# Substitutions in a minibinder against CitT

A lone tryptophan, set on a helix near a strand bearing two adjacent tyrosines, marks this site on CitT, a transcriptional regulatory protein from Arthrobacter sp. Hiyo1. The surrounding surface mixes nonpolar and charged side chains.

Target sequence: MMRTLVVDDDFRVAGIHAARVARVDGFECVGQVYTAAAAREAIERLNPDLLLLDVHLPDEDGIAMLRSLQAAGTDVDCIVITAAQDLATVKSAMTSGAVYYMVKPFSFDRLRTQLEAYRNWRQELDSASTADQATIDSLYNARSAGVRPAAPAPRLQPTMQKAYDAVRAAGGSHQRR

Starting 76-residue minibinder: MSSKSEKLRKILEELIKEFFKVLKERARKNGGKLSSKSILREIGRFLFFLFQFLADMEAAANDDDDDDDDDDDDYA

The two are predicted to dock like this:
């Protein structure tokens, strides 16, 4: 059960998001708040798994709030809600630690699809986090490389390793590993 | 290679660059100590972000078919 906190300065919009979240299997809405200050209090009190966070809040930029939560090590995931979809916004959402972003306005079906993708990813991540390194290598190289569960996520492990090696190997033009 | 493919490639390179900048900053802040578990979590989150972004970019490339959103509930 993904316990979700809605953070949106518009009371009516927050209520719509809360009702929609509650209709998605595996999700519950644990609160609605309308400012960054209230969000910080609710996060400490409720320990939500997920935020639906509007960027434009009356007291603090939502991205700035998320960055401060990340810097403090607060263990919460976030989907950012924004009116803008330019590259600067995408980079800000990514670098602030959001798992993704959604451009408003969006339909219930769009929200449901995003929440289901997040739930599936979270389940895969939790399984990998509880496995030791040998188990991770087995999923990564041996039997799992060509075999995927029925989940919609593609094979992530080889791409994840390749992306890490390619950028991490700063001085090397061609990685030998 | 098309102009759209080159633009997408440059955006992806930018996002990857920014991601590793974030990882370096976190390692610097923690005195160079990032556990394998923490690294895998950050990479997993980034790949999830990237795959969702690629899916949206593909839909935007086909945006001449916006009539597929006739069920859009922009709320009355």
């Amino acid at each position: 059960m993904m316990r979700t906190l809605v953070v949106d300065d518009d009371f009516r919009v927050a209520g719509i998001h809360a009702a929609r979240v509650a209709r998605v299997d595996g999700f519950e809405c644990v609160g609605q708040v309308y400012t960054a200050a209230a969000a910080r209090e609710a996060i400490e009190r409720l320990n939500p798994d997920l935020l639906l966070l509007d960027v434009h809040l009356p007291d603090e930029d939502g991205i700035a709030m998320l960055r401060s939560l990340q810097a403090a090590g607060t263990d919460v995931d976030c989907i950012v809600i924004t009116a803008a979809q330019d590259l600067a916004t995408v980079k800000s959402a990514m670098t602030s630690g959001a798992v993704y972003y959604m451009v408003k306005p969006f339909s219930f079906d769009r929200l449901r699809t995003q929440l289901e993708a997040y739930r599936n990813w979270r389940q895969e991540l939790d399984s990998a986090s509880t496995a030791d390194q040998a188990t991770i290598d087995s999923l990564y190289n041996a039997r799992s490389a060509g075999v995927r569960p029925a989940a919609p996520a593609p094979r992530l492990q080889p791409t994840m390793q390749k992306a890490y090696d390619a950028v991490r190997a700063a001085g090397g033009s061609h990685q030998r590993r | 290679m098309s102009s759209k493919s080159e633009k997408l490639r440059k955006i992806l390179e930018e996002l990857i660059k920014e991601f590793f900048k974030v990882l370096k900053e976190r390692a610097r802040k923690n005195g160079g100590k990032l556990s394998s578990k923490s690294i895998l979590r950050e990479i997993g989150r980034f790949l999830f972000f990237l795959f969702q972004f690629l899916a949206d970019m593909e839909a935007a490339a086909n945006d001449d078919d916006d009539d597929d959103d006739d069920d859009d509930d922009d709320y009355a």

The binder presented two helices to the target and ended in an acidic tail. Each design was made from the best design so far and compared with it. All structures and outcomes here are computed predictions, untested by experiment.

## Design 1: Leu23Trp, Phe49Val

For predicted binding, Leu23Trp with Phe49Val was very harmful, and both were dropped. Binder Leu23, in helix 1, had no steady contact, whereas Phe49, in helix 2, nestled among target Val90, Ala93, Met94, Tyr100 and Tyr101. Valine probably underfilled that pocket, but no reliable complex emerged, and the tryptophan may have contributed.

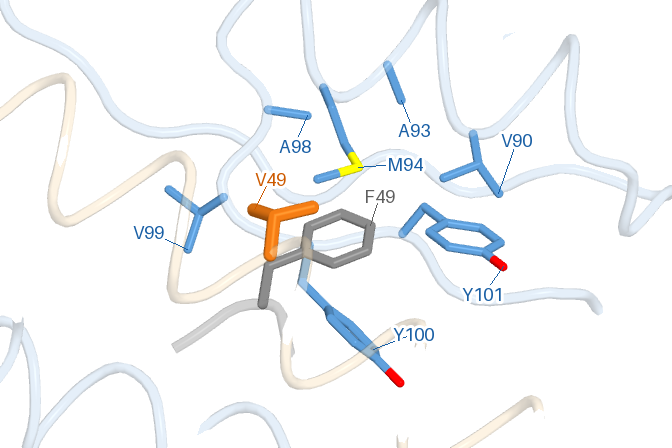
Phe49Val (old side chain gray, new orange), with target residues including Val90, Met94 and Tyr100 in blue. Throughout, dashed lines are the polar contacts of just the one model drawn; a bond that most other predictions lack is treated as absent in the text.

## Design 2: Glu18Asp, Leu47Arg, Phe49Tyr, Phe51Ile

The computed outcome for Glu18Asp, Leu47Arg, Phe49Tyr and Phe51Ile was a large loss, so none was kept. Binder Glu18, Leu47 and Phe51 had touched target Lys91, Met160 and Pro154, respectively. Burying a tyrosine hydroxyl at binder position 49 could have been costly, but with four substitutions and no trustworthy pose, the cause remained open.

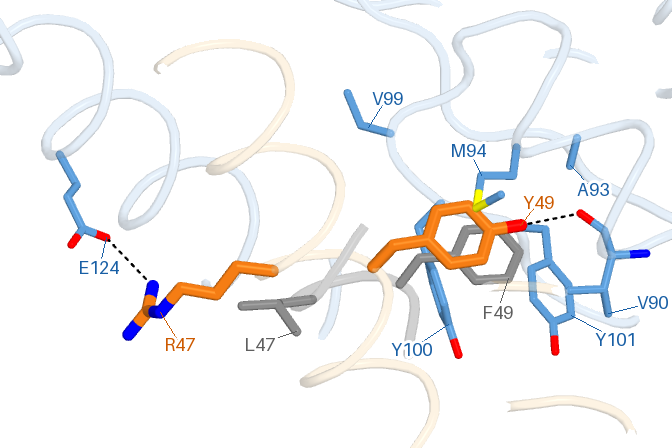
Phe49Tyr and Leu47Arg, with target residues including Met94, Tyr100 and Glu124.

## Design 3: Gly44Met, Ala76Val

Gly44Met with Ala76Val seemed to help modelled binding, making this the best design so far. In helix 2, methionine kept glycine's backbone hydrogen bond to target Trp121 and added packing against Leu125. Binder tail position 76 stayed out of contact, so the extra nonpolar packing was the likelier explanation, although the pose also shifted.

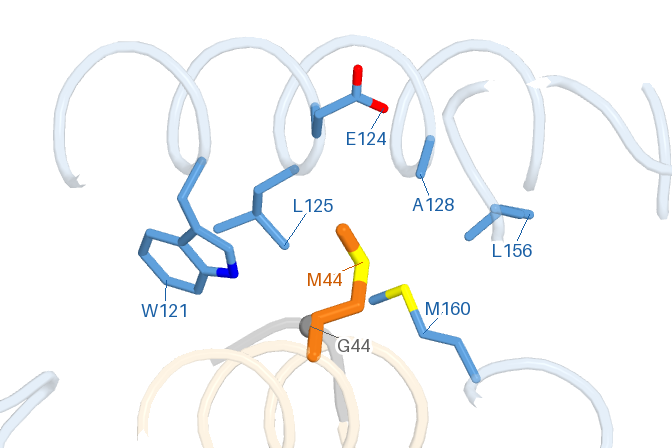
Gly44Met, with target residues including Trp121, Glu124 and Leu125.

## Design 4: Phe51Lys, Asp73Tyr

The binder was altered by Phe51Lys and Asp73Tyr. Its predicted grip tightened, and both were carried forward. Binder Phe51, in helix 2, had only grazed target Gln157 and Thr159, and neither the lysine nor the new tail tyrosine found a steady partner. The pose moved, but the contacts did not explain the gain.

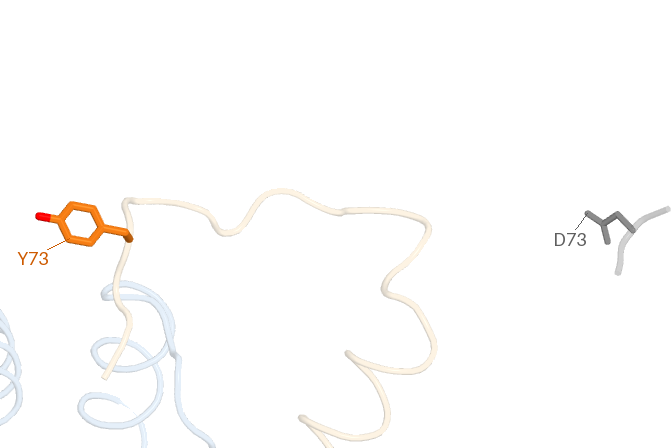
Asp73Tyr, with the old binder overlaid on the new pose and no target residue close enough to draw.

## Design 5: Glu18Trp, Asp74Gln

What Glu18Trp with Asp74Gln did to predicted binding was reduce it sharply, and the pair was discarded. In helix 1, tryptophan traded a salt bridge with target Lys91 for packing on Met94 and Thr95. Binder Glu14 also lost its bridge to that lysine, and the tail lost one to target Arg20. Several lost charge pairs, or the bulky indole, may have been responsible.

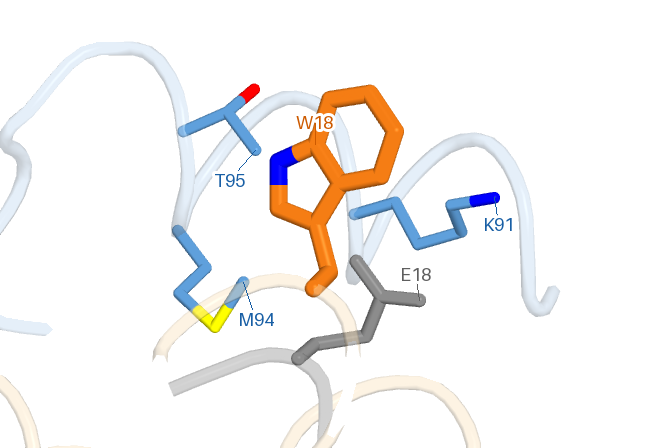
Glu18Trp, with target Lys91, Met94 and Thr95.

## Design 6: Glu18Leu, Lys37Met, Phe46Met, Leu47Arg

For modelled binding, Glu18Leu, Lys37Met, Phe46Met and Leu47Arg were together inconsequential and were not kept. Binder Leu18 gave up the salt bridge but lay against target Lys91, Met94 and Thr95. In helix 2, Met37 reached target Ile136, Arg47 leaned on target Met160, and position 46 let go of target Met94. Gains and losses may have cancelled.

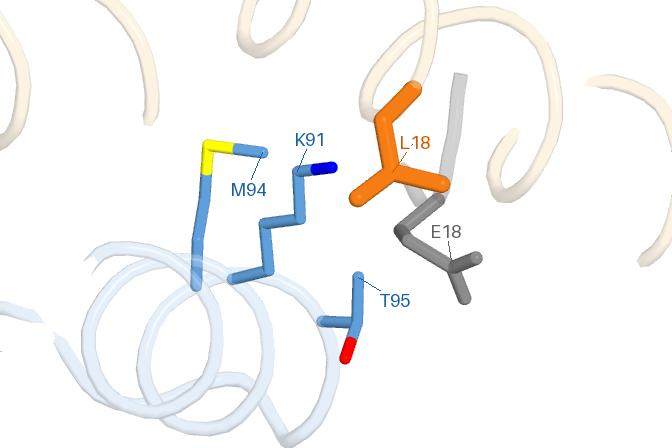
Glu18Leu, with target Lys91, Met94 and Thr95.

## Design 7: Met44Ala, Phe53Tyr

The predicted outcome for Met44Ala with Phe53Tyr was a wash, and neither was retained. Alanine lost the hydrogen bond to target Trp121 and most nearby packing. Binder Tyr53, in helix 2, preserved contacts with target Val90 and Tyr100 and added Tyr101. Either that compensated, or the methionine was dispensable.

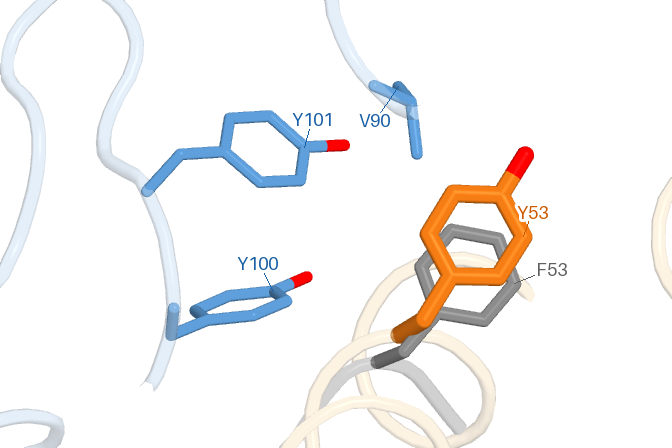
Phe53Tyr, with target Val90, Tyr100 and Tyr101.

## Design 8: Met44Leu, Arg45Ala

Met44Leu with Arg45Ala seemed to hurt computed binding and was rejected. Binder Arg45, in helix 2, had hydrogen-bonded to target Gln70 and the Gly97 backbone while lying along Val99 and Trp121. Alanine kept only the tryptophan contact. Since binder Leu44 still reached target Leu125, losing arginine's long, polar-tipped side chain was the likelier cause.

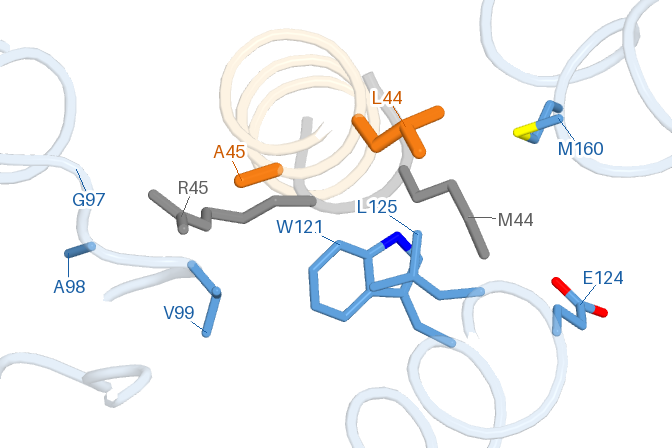
Met44Leu and Arg45Ala, with target residues including Gly97, Val99, Trp121 and Leu125.

## Design 9: Lys24His, Asp74Thr

The binder received Lys24His and Asp74Thr. Its modelled grip stayed about the same, and neither was adopted. Position 24, in helix 1, had no steady partner either way. Threonine removed the tail's salt bridge to target Arg20, suggesting that this bridge mattered little and that Glu18Trp was the larger problem in design 5.

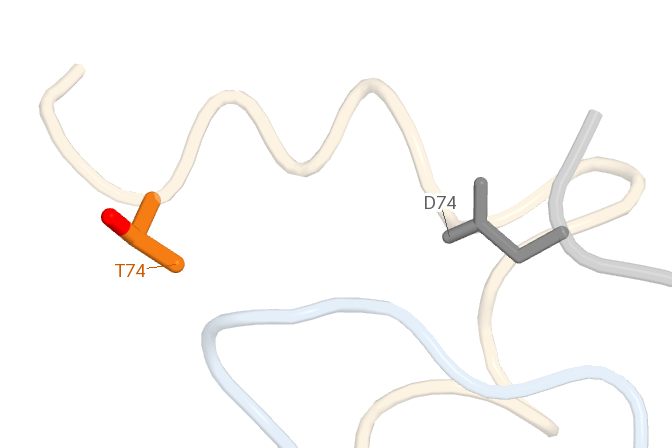
Asp74Thr, with the old binder overlaid on the new pose and no target residue within drawing range.

## Design 10: Gln52Asn, Tyr75Leu

Gln52Asn with Tyr75Leu did essentially nothing to predicted binding and was set aside. In helix 2, the shorter amide preserved the backbone hydrogen bond and packing with target Tyr100, plus the hydrogen bond to Gln114. The tail substitution lost contact with target Pro105 at no apparent cost.

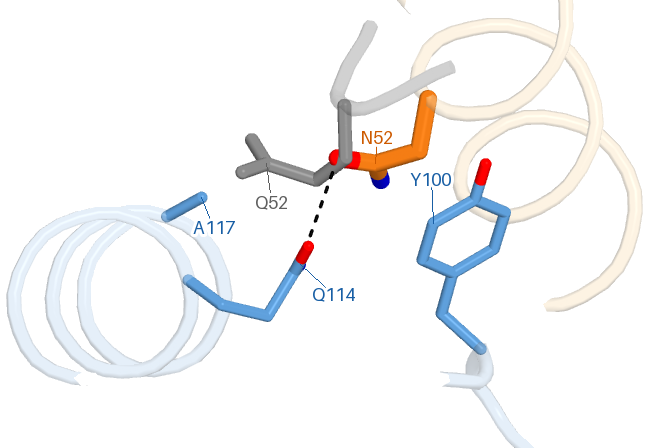
Gln52Asn, with target Tyr100, Gln114 and Ala117.

## Design 11: Lys37Asn, Gln52Lys

For computed binding, Lys37Asn with Gln52Lys was harmful, so both were dropped. Binder position 37 remained marginal. Binder Lys52 lost the hydrogen bond to target Gln114 and brought a positive charge near target Arg110, making repulsion a plausible cause. Binder Glu18 also lost its salt bridge.

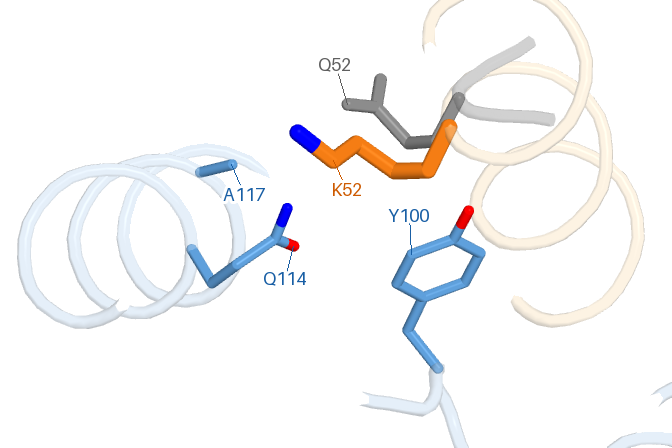
Gln52Lys, with the old binder overlaid on the new pose, alongside target Tyr100, Gln114 and Ala117.

## Design 12: Leu15Phe, Asp71Ser

Against the best design so far, Leu15Phe with Asp71Ser was a predicted wash and was not kept. In helix 1, phenylalanine retained target Val90 and Met94 and also reached Leu87 and Lys91, while binder tail position 71 stayed free. Leucine apparently covered this patch well enough.

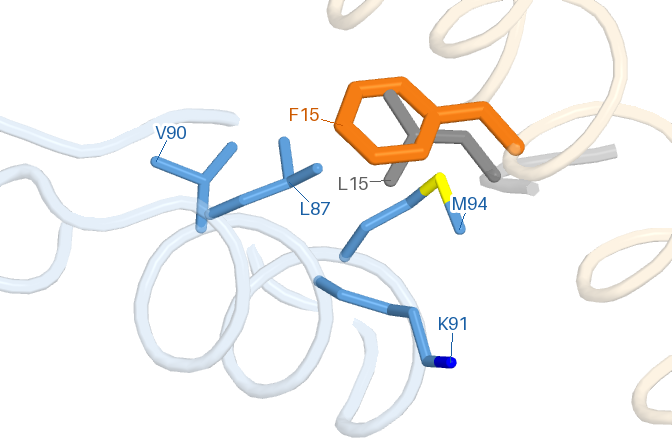
Leu15Phe, with target Leu87, Val90, Lys91 and Met94.

## Design 13: Ser36His, Phe48Ile

Ser36His with Phe48Ile, both in helix 2, seemed to hurt predicted binding badly and was discarded. Binder Phe48 had fitted among target Val99, Ala117, Tyr118 and Trp121; isoleucine touched only Tyr100 and Trp121. A short, branched side chain probably could not replace the flat ring, though binder His36, now pressed against target Ile136, may have contributed.

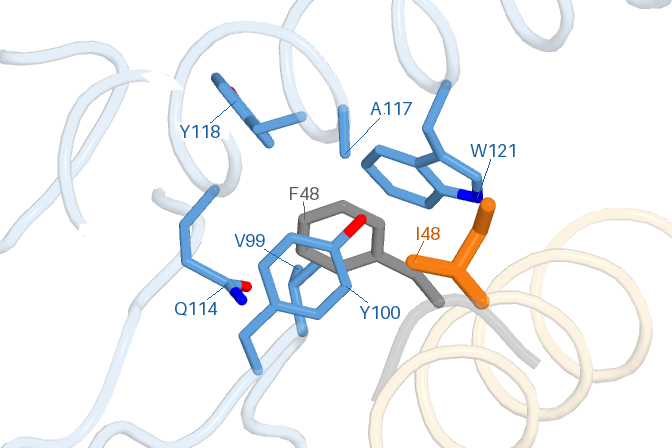
Phe48Ile, with target residues including Val99, Ala117, Tyr118 and Trp121.

## Design 14: Glu18Leu, Gly32Ser, Lys37Leu, Phe48Met

The binder was altered by Glu18Leu, Gly32Ser, Lys37Leu and Phe48Met. Its computed grip loosened, and none was retained. Binder Leu18 packed as in design 6, while loop position 32 and helix position 37 were peripheral. Binder Met48 kept target Ala117 and Trp121 but lost Val99 and Tyr118, again suggesting that this pocket preferred a ring.

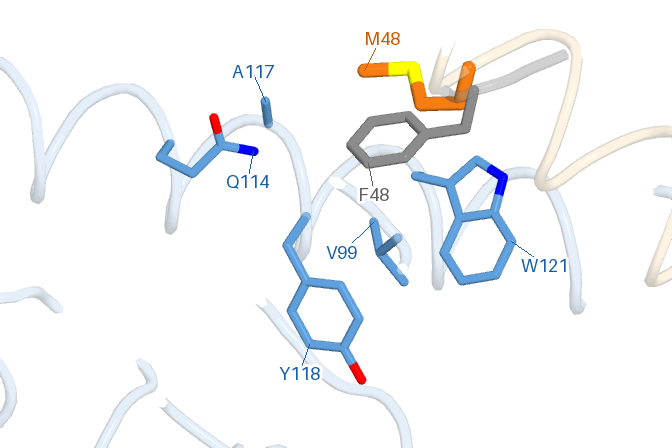
Phe48Met, with target residues including Val99, Ala117, Tyr118 and Trp121.

## Design 15: Leu34Gln, Arg41Lys

Leu34Gln with Arg41Lys made essentially no difference to modelled binding and was left behind. Binder loop position 34 lost only a glancing contact with target Val167. In helix 2, lysine preserved arginine's salt bridges to target Asp75 and Asp77, so either cation seemed adequate despite nearby target Arg122.

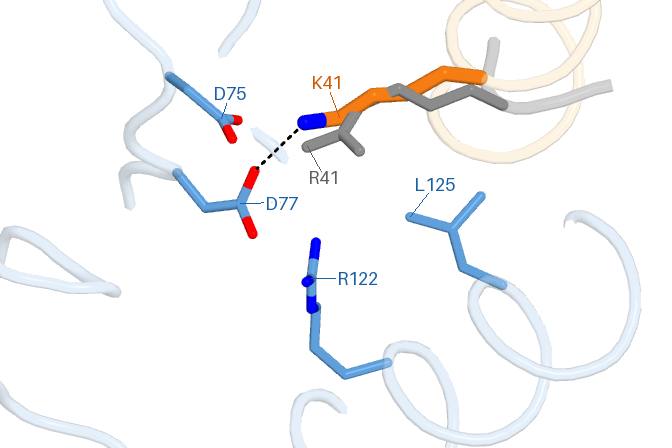
Arg41Lys, with target Asp75, Asp77, Arg122 and Leu125.

## Design 16: Val22Ser, Lys24Arg, Leu40Lys, Met44Ala

For predicted binding, Val22Ser, Lys24Arg, Leu40Lys and Met44Ala were together beneficial, and all were carried forward. Binder Lys40, in helix 2, kept leucine's contact with target Ile136, added Tyr140 and formed a salt bridge with Asp137. Binder Ala44 left the target's Trp121 region for Ile136. In helix 1, Ser22 still touched target Thr95, and Arg24 brushed target Arg143.

The shifted pose also brought helix 1 against target Met160 and Tyr164. Lysine's nonpolar stem and charged tip plausibly suited its patch, but no substitution was isolated.

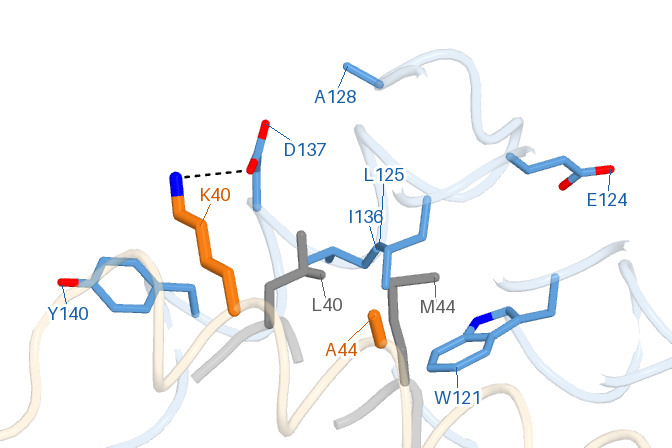
Met44Ala and Leu40Lys, with target residues including Trp121, Ile136, Asp137 and Tyr140.

## Design 17: Leu15Phe, Gln52Phe

The computed outcome for Leu15Phe with Gln52Phe was a loss, and the pair was rejected. The rings added contacts with target Leu87 and Ala117, respectively, but other helix 1 residues lost packing on target Lys91, Met94 and Thr95. Leu15Phe had been tolerated in design 12, which cast suspicion on Gln52Phe, although the background had since changed.

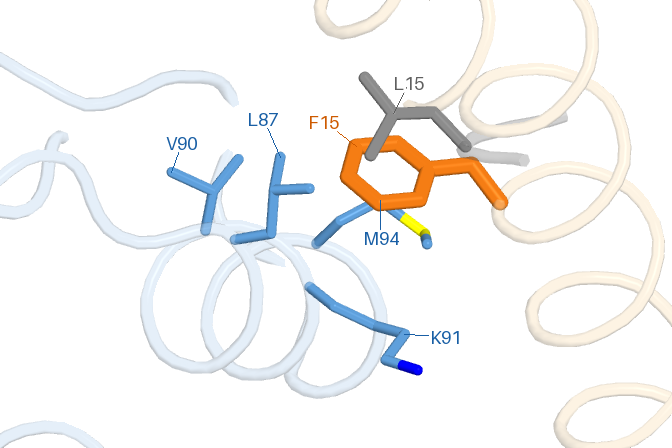
Leu15Phe, with target Leu87, Val90, Lys91 and Met94.

## Design 18: Leu15Lys, Ala44Ile, Leu50Val, Asp56Val

Leu15Lys, Ala44Ile, Leu50Val and Asp56Val seemed to hurt predicted binding severely, gave no dependable pose and were discarded. Binder Lys15 introduced a charge where leucine had met target Val90, Lys91 and Met94. Binder Val56 could not reproduce aspartate's bonds to target Tyr100 and Arg110. Either could explain the loss, as could disturbed packing at binder positions 44 and 50, which had touched target Ile136 and Val167.

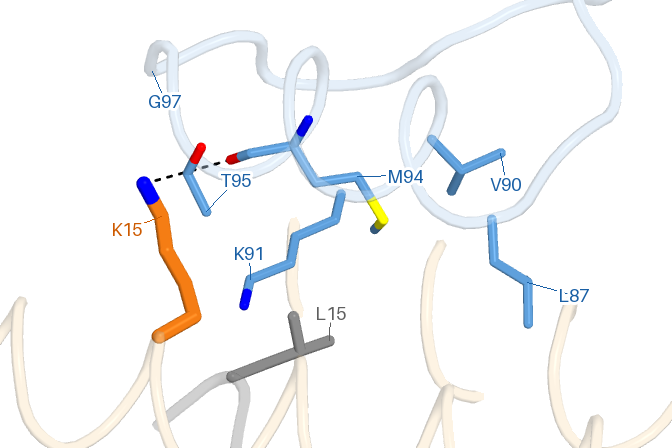
Leu15Lys, with target residues including Val90, Lys91 and Met94.

## What the target wants from a binder

Design 16 was the overall best, with a confidently modelled interface and far better predicted binding than the start. It carried Val22Ser, Lys24Arg, Leu40Lys, Gly44Ala, Phe51Lys, Asp73Tyr and Ala76Val.

Final sequence: MSSKSEKLRKILEELIKEFFKSLRERARKNGGKLSSKSIKREIARFLFFLKQFLADMEAAANDDDDDDDDDDYDYV

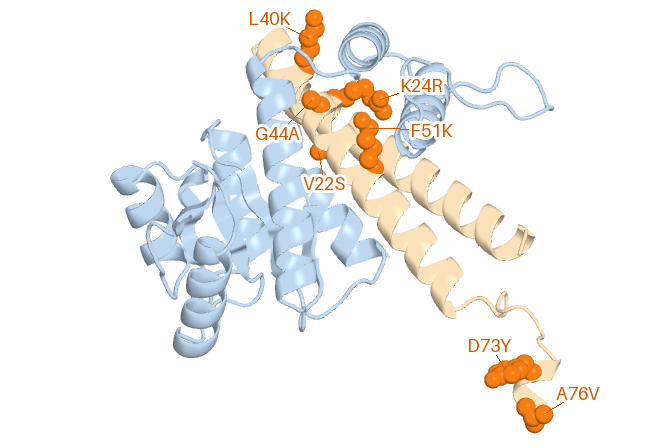
The final complex, with the target pale blue, the binder pale orange and side chains differing from the start as orange spheres.

The predictions favored an aromatic core on helix 2, with binder Phe48 beside target Trp121, and binder Phe49 and Phe53 against target Val90, Tyr100 and Tyr101. A nonpolar residue at binder position 15 covered the adjoining patch.

Around that core, they favored matched polar groups on the binder: Arg45 at the target's Gly97 backbone, a cation at 41 facing target Asp77, an amide at 52, and Asp56 paired with target Arg110. The best pose also combined a small residue at binder position 44 with salt bridges from binder Lys40 and Lys51 to target Asp137 and Asp132.

Because substitutions always came in groups, the warnings remain inferences. The predictions argued against replacing binder Phe48 or Phe49, truncating Arg45, or placing tryptophan at 18, lysine or phenylalanine at 52, and possibly lysine at 15.